Side-chain changes in a minibinder against a fasciclin domain-containing protein

The starting design was a 66-residue minibinder with two helices, and it had no reliably predicted way of sitting on its target, a fasciclin domain-containing protein from Paracoccaceae. All structures and binding effects described here were computed rather than measured.

Target sequence: MNRRTALTLLAAGAALAGCGQGGGPQSAGPRGPGVLGVAGANGLGRFVRAADSAGLTEVLAASGPFTLFAPTDRAFAASAAGRLDGEALQRLIAYHVVPGQLTSDFLEGMDVNHTTLLGSSLNVDGTGTGLRVNGAAVVRADLLASNGVVFAIDRVLTPR

Starting design: SSSEELEDKLLEMAAKAEKKFNKNIDELVETTGSEKKKERLKEMRRRYNEGFRKFRNRKMAEKAAQ

Modelled complex:
């Protein structure tokens, strides 16, 4: 009576699905959406259109990493920023951008002035309840992008 | 102004921003008493400088290709 070794088969009942969907709003390394794409997907579309009108879309898409402090659409609509164009708009948009990827865990517990792409500084205060950017509240943090991070803020920042 | 003029202006502004940021962070590192905060400040500086370096290198490569 010959005993054959039974094949031990692993149960194949679990479908191991990697996330196969292309084009999701995920931040997935260098190929995911950049800071403006993430901002547009998260209720910051008025600011994104203003950056495009200012001619800054290519710079903010192709470079980085950046930290973008983008006002909500409500904050943008409540401001005078929608009436700006040309160099005034370019300066405004550049003031909302800090070079580097500075997530909330790096900003927490510190009160530091950061130099923007405009060259003027803005204050990020992480010592209180939540983050404040020139006193504006961060209402959503750490929206990760392929070339940086986006923070949604409740006011438009004005260069001083 | 033209697209090329805007890009040149942004390169100049970014160079000034890099210098000013590094000076500010160097002063903060020198004056803080907290080693944890010093290390966080140095990491901020590293990430900032990496971002500017990549921006500068891309724009120099684009200009060389003209």
């Amino acid at each position: 009576m010959n005993r054959r070794t039974a094949l031990t088969l692993l149960a194949a009942g679990a479908a191991l699905a990697g996330c196969g969907q292309g084009g999701g709003p995920q931040s997935a390394g260098p190929r995911g959406p950049g800071v403006l794409g993430v901002a547009g997907a998260n209720g910051l579309g008025r600011f994104v259109r203003a950056a495009d009108s200012a001619g800054l879309t290519e710079v903010l898409a192709a470079s980085g990493p950046f930290t973008l402090f983008a006002p909500t659409d409500r904050a943008f609509a409540a401001s005078a920023a929608g009436r700006l164009d040309g160099e005034a708009l370019q300066r405004l948009i550049a003031y909302h951008v800090v070079p580097g990827q500075l997530t909330s865990d790096f900003l927490e517990g510190m009160d530091v002035n950061h130099t923007t792409l405009l060259g003027s500084s803005l204050n990020v205060d992480g010592t209180g309840t939540g983050l404040r950017v020139n006193g504006a509240a961060v209402v959503r943090a750490d929206l990760l992008a392929s070339n940086g991070v986006v923070f949604a803020i409740d006011r438009v920042l004005t260069p001083r | 102004s033209s697209s090329e003029e805007l890009e040149d202006k942004l390169l100049e502004m970014a160079a000034k921003a890099e210098k000013k940021f590094n000076k500010n962070i160097d002063e903060l590192v020198e004056t803080t008493g907290s080693e944890k905060k010093k290390e966080r400040l140095k990491e901020m500086r590293r990430r900032y400088n990496e971002g500017f370096r990549k921006f500068r290198n891309r724009k120099m490569a684009e200009k060389a290709a003209q």

Each round changed binder residues in the running best and was judged against that design.

Round 1. Changing K to E at position 37, R to I at position 40 and E to D at position 50 was predicted to be harmful. The second helix lost two positive side chains, but neither design had a dependable pose to explain the drop.

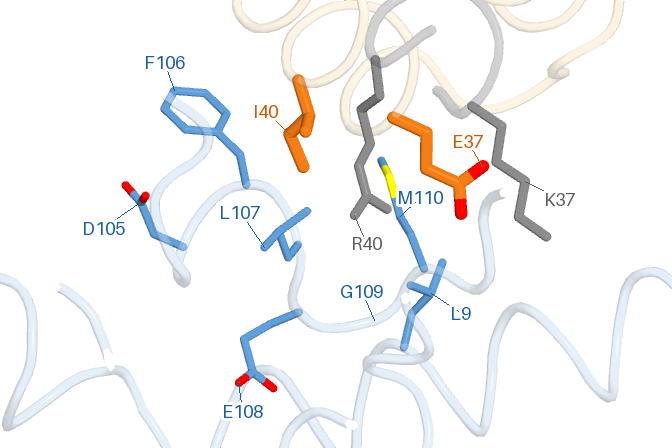
K to E at position 37 and R to I at position 40, with old side chains gray, new ones orange and target residues, including F106, E108 and M110, blue. Only one of the repeated predictions is pictured each time, with dashes for its possible hydrogen bonds; the text counts only contacts that most of the models share.

Round 2. F to Y at position 55 left predicted affinity about level. The change added a hydroxyl to a ring on the second helix, and the binder's placement stayed uncertain.

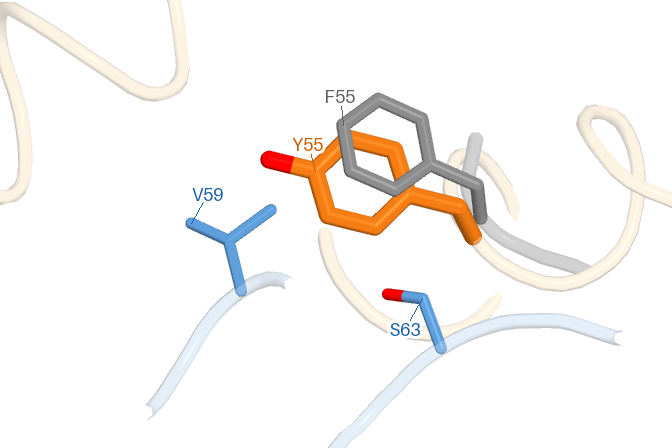
F to Y at position 55, with target V59 and S63.

Round 3. L to F at position 10, K to N at position 20 and R to M at position 47 were together expected to hurt. They added an aromatic ring and removed two positive charges, with no trustworthy contacts to show which mattered.

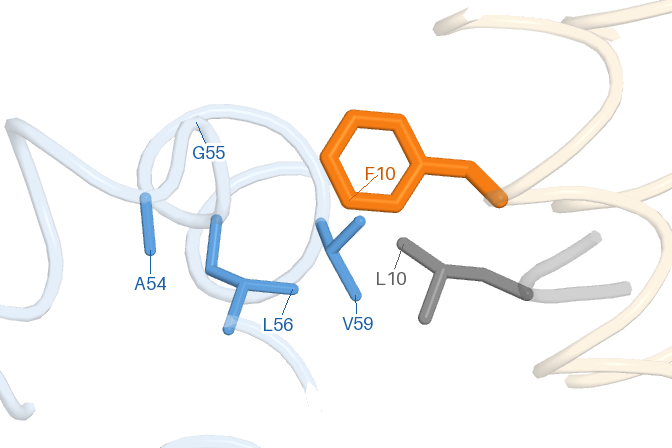
L to F at position 10, with target A54, L56 and V59.

Round 4. E to D at position 7, D to E at position 26 and R to Y at position 56 were predicted to be harmless but brought no gain. Both acidic swaps preserved charge, and the pose remained unresolved.

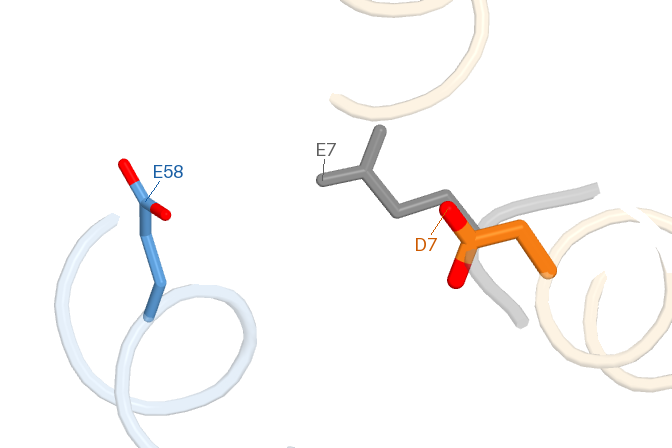
E to D at position 7, with target E58.

Round 5. With L to N at position 6, A to T at position 17 and R to H at position 47, predicted affinity fell. The first helix became more polar, though no clear interface linked that to the loss.

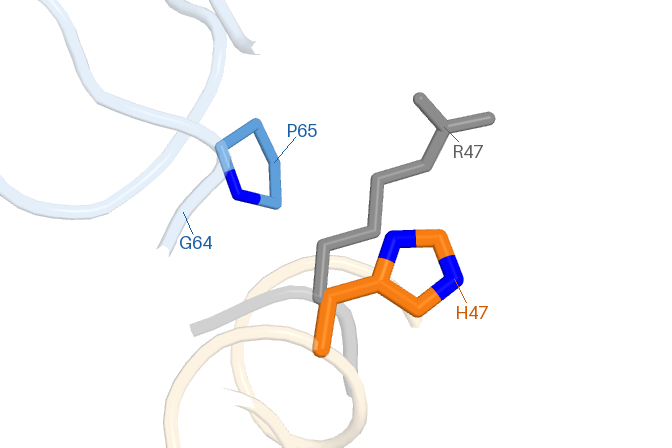
R to H at position 47, with target G64 and P65 and the old binder overlaid on the new pose.

Round 6. L to S at position 28, R to L at position 40 and R to M at position 58 were predicted to diminish binding. One helix lost a hydrophobic side chain and the other gained two, without settling the binder.

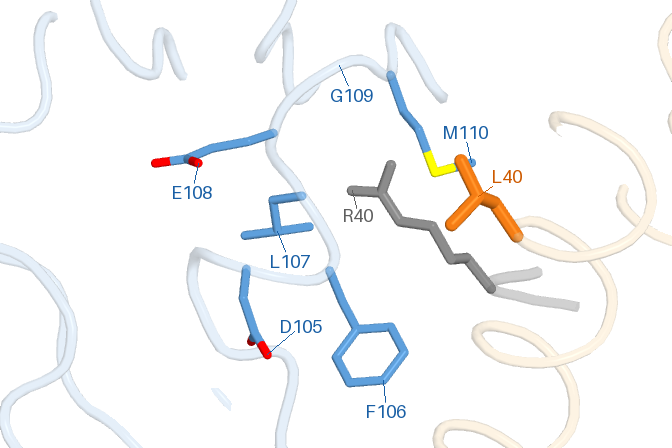
R to L at position 40, with target F106, L107 and M110.

Round 7. L to T at position 6 was expected neither to help nor to hurt. The small polar side chain only grazed target Q90, and it was not kept.

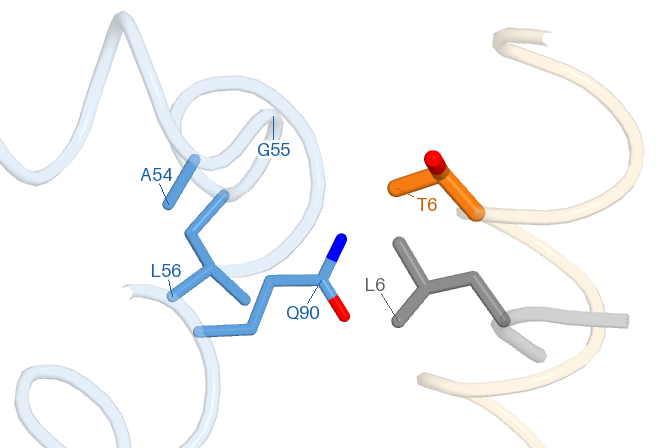
L to T at position 6, with target A54, L56 and Q90.

Round 8. L to H at position 6, K to T at position 20 and F to Q at position 21 barely moved predicted affinity. Two hydrophobic residues on the first helix became polar, and placement was uncertain before and after.

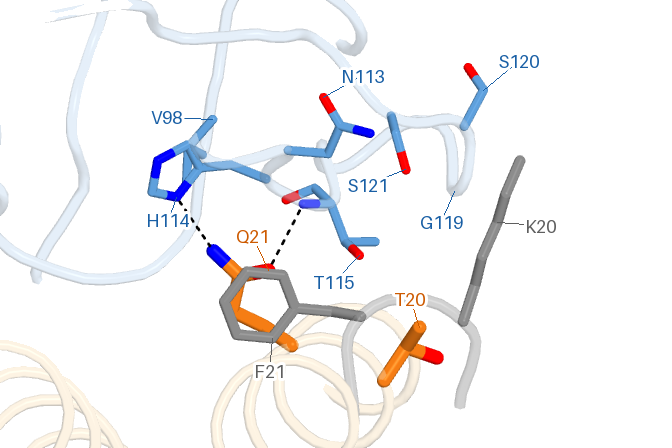
K to T at position 20 and F to Q at position 21, with target T115 and G119.

Round 9. L to Y at position 6 was predicted to be harmful. No reliable contacts explained why this large ring fared worse than threonine had.

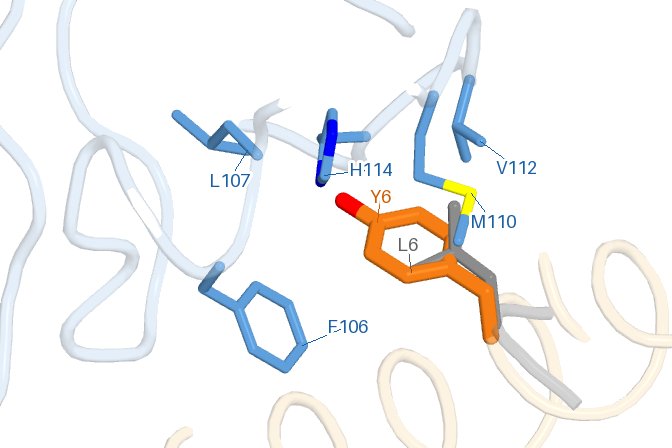
L to Y at position 6, with target F106, M110 and H114 and the old binder overlaid on the new pose.

Round 10. R to M at position 40 was predicted to be harmless, with no benefit. Trading the charge for a flexible hydrophobic chain did not define a pose.

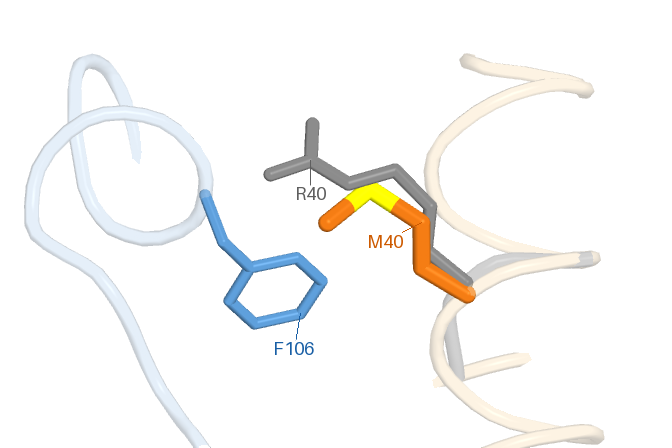
R to M at position 40, with target F106 and the old binder overlaid on the new pose.

Round 11. After A to L at position 17, predicted affinity fell. The first helix gained bulk, but without a credible pose the cause stayed unclear.

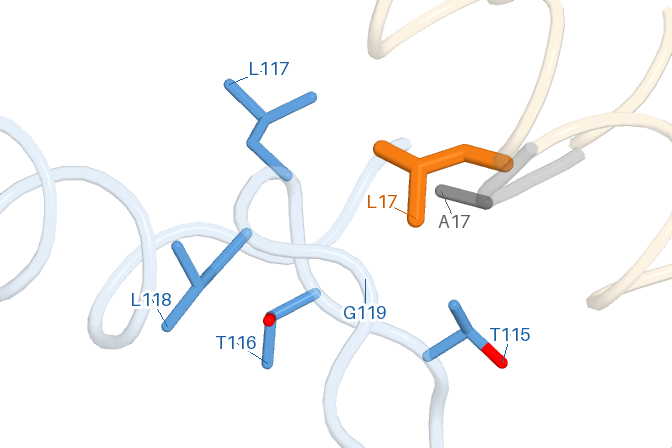
A to L at position 17, with target T115, L117 and L118.

Round 12. K to W at position 37 was expected to hurt. The large aromatic side chain gave the binder no definite seat, and the starting design remained the running best.

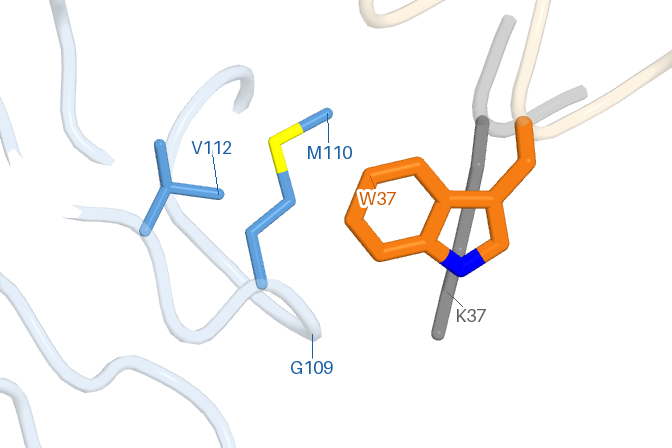
K to W at position 37, with target M110 and V112.

Round 13. R to Y at position 40 was predicted to boost binding greatly. Where the arginine design had no settled pose, binder Y40 lay against target F106, M110, V112 and H114 and hydrogen-bonded to H114. A rigid ring with a polar tip probably suited this largely hydrophobic patch, since methionine's hydrophobicity alone had not helped. This design became the running best.

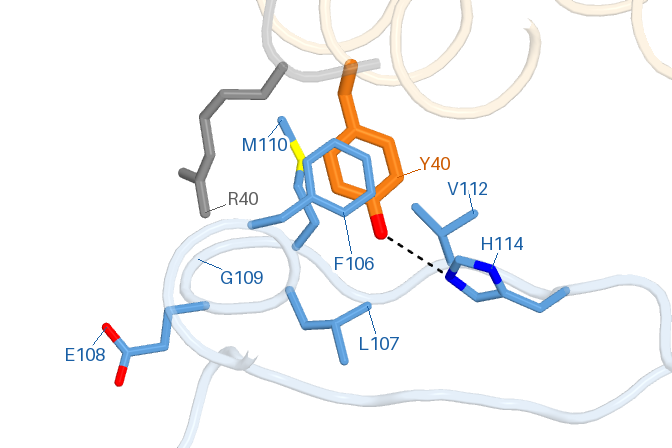
R to Y at position 40, with target F106, M110, V112 and H114.

Round 14. With K to S at position 9, L to V at position 10 and Y to R at position 40, predicted affinity fell sharply. Of the tyrosine's target partners, binder R40 retained only F106. Binder V10 kept target L56 and V59 but lost L117, while binder S9 hydrogen-bonded to target Q90, which the lysine had only brushed. The pose shifted, separating binder L11, A14 and F21 from target V59, L117 and T115, respectively. Losing the tyrosine was the likeliest cause given round 13, although the other changes may have contributed.

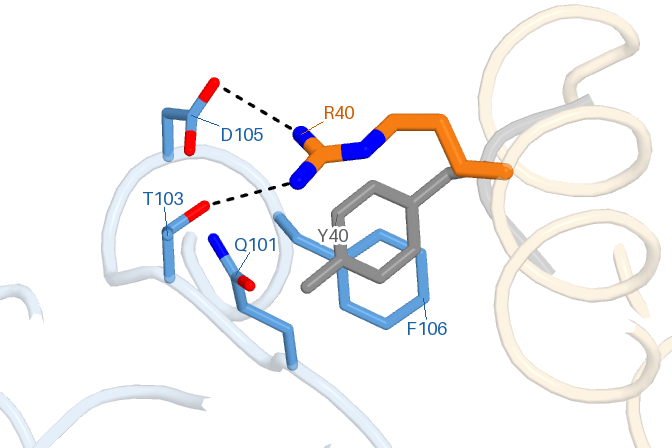
Y to R at position 40, with target Q101 and F106 and the old binder overlaid on the new pose.

Round 15. R to V at position 47 was predicted to be very harmful. Binder R47 had hydrogen-bonded to the backbone of target Q101 and rested against L102 and F106, whereas the valine design had no dependable pose. Valine is short and has no side-chain hydrogen-bond donor, so it presumably could not fill either role.

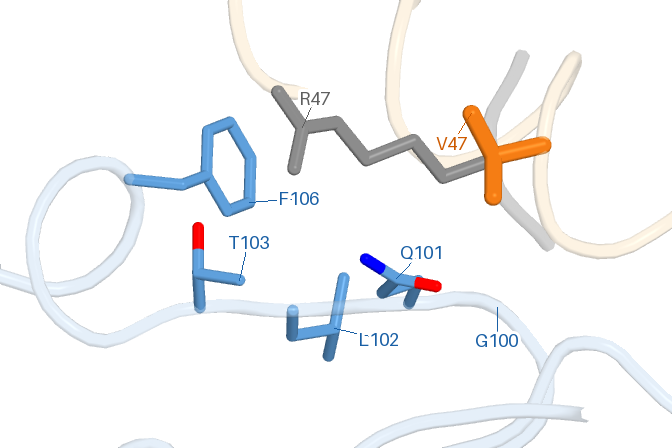
R to V at position 47, with target Q101, L102 and F106 and the variant overlaid on the earlier pose.

Round 16. K to Y at position 37 was predicted to diminish binding. The lysine had only skimmed target M110 and V112, and the tyrosine packed against M110. Binder M44 also gained target V112, but binder Y40 lost its packing with target H114. The new ring may have disturbed its neighbor one helical turn away, though tryptophan had also fared poorly here before Y40 was present.

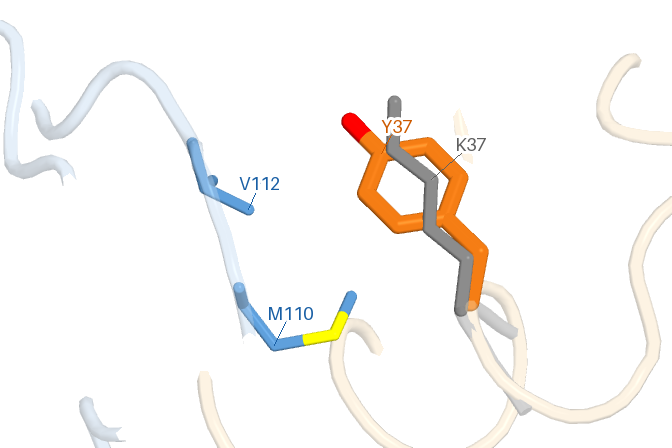
K to Y at position 37, with target M110 and V112.

Round 17. A to M at position 14, R to E at position 53 and N to G at position 57 were expected to help a great deal. The alanine had touched only target L117, while the longer methionine reached both V59 and L117, plausibly filling the space between these hydrophobic residues. Binder positions 53 and 57 had no persistent target contact before or after. As the pose shifted, binder E7, L10 and L11 left target V59, binder L6 and K9 gained target E87, and binder L10 gained target Q90. The methionine offered the most direct explanation, but no variant isolated it. All three changes were carried forward in the new running best.

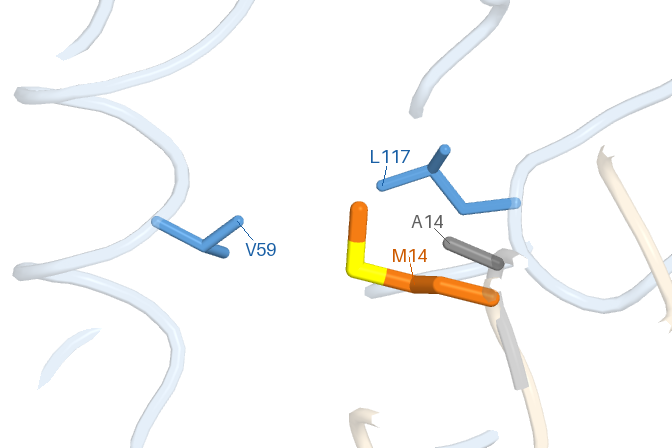
A to M at position 14, with target V59 and L117.

Round 18. L to R at position 6, A to Q at position 17 and Y to W at position 48 were predicted to diminish binding severely. Binder R6 kept a backbone hydrogen bond to target Q90 but lost the leucine's packing against A54, G86, E87 and Q90. Binder Q17 traded target L117 for L118 and G119, hydrogen-bonding to the L118 backbone. Binder W48 kept target G64 and P99 but exchanged F66 for P65. Despite gains elsewhere, binder K9 lost its packing with target E87, and binder L10 and M13 lost target Q90. This suggested a loosened first helix, though no single change could be blamed.

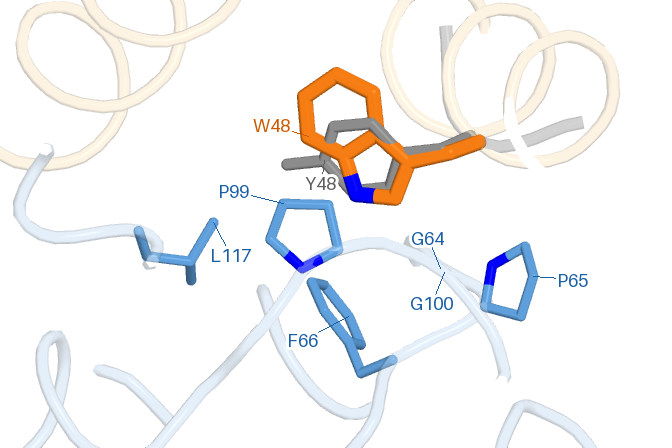
Y to W at position 48, with target G64, P65, F66 and P99.

Round 19. With L to S at position 28, predicted affinity fell steeply. The leucine had rested on target V112, while serine made no lasting contact. Far along the same helix, binder L6 lost its packing with target G86, E87 and Q90, although binder L10 regained target V59. The leucine may therefore have helped hold the whole helix in place.

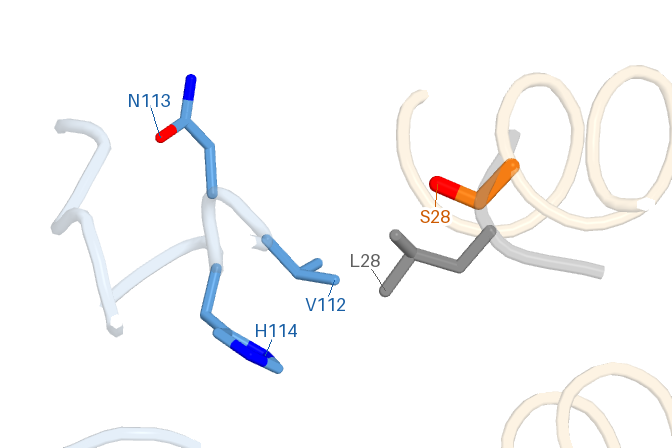
L to S at position 28, with target V112, N113 and H114.

The best design overall came from round 17. It carried Y40, M14, E53 and G57, and was predicted to bind far better than the start, with a confidently modelled interface.

Final design: SSSEELEDKLLEMMAKAEKKFNKNIDELVETTGSEKKKEYLKEMRRRYNEGFEKFRGRKMAEKAAQ

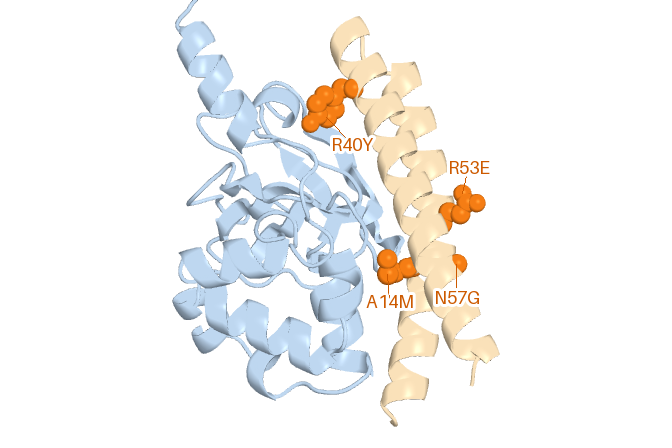
The final complex, with the target pale blue, the binder pale orange and side chains that differ from the start as orange spheres.

The predictions favored a binder that laid hydrophobic side chains from both helices across the target, supported by hydrogen bonds. The clearest preference was tyrosine at position 40, which in the final pose met target F106 and hydrogen-bonded to the Q101 backbone. Single changes also favored hydrophobic leucine over serine at position 28, against target V112, and long arginine over valine at position 47, although that was tested before the arginine moved to target P65.

With less direct support, the predictions favored methionine at position 14 spanning target V59 and L117, leucine at position 6 against target A54 and Q90, small alanine at position 17 against target L117, and tyrosine at position 48 against target F66 and P99. Binder L10, M13, F21, M44 and F55 supplied further nonpolar packing, while binder K9 and K59 formed salt bridges with target E87 and E58, respectively.

The predictions argued against shortening positions 28 or 47, returning arginine to position 40, or enlarging position 17. They also disfavored aromatic rings at position 37, where lysine ended up hydrogen-bonded to the backbone of target F106 and E108.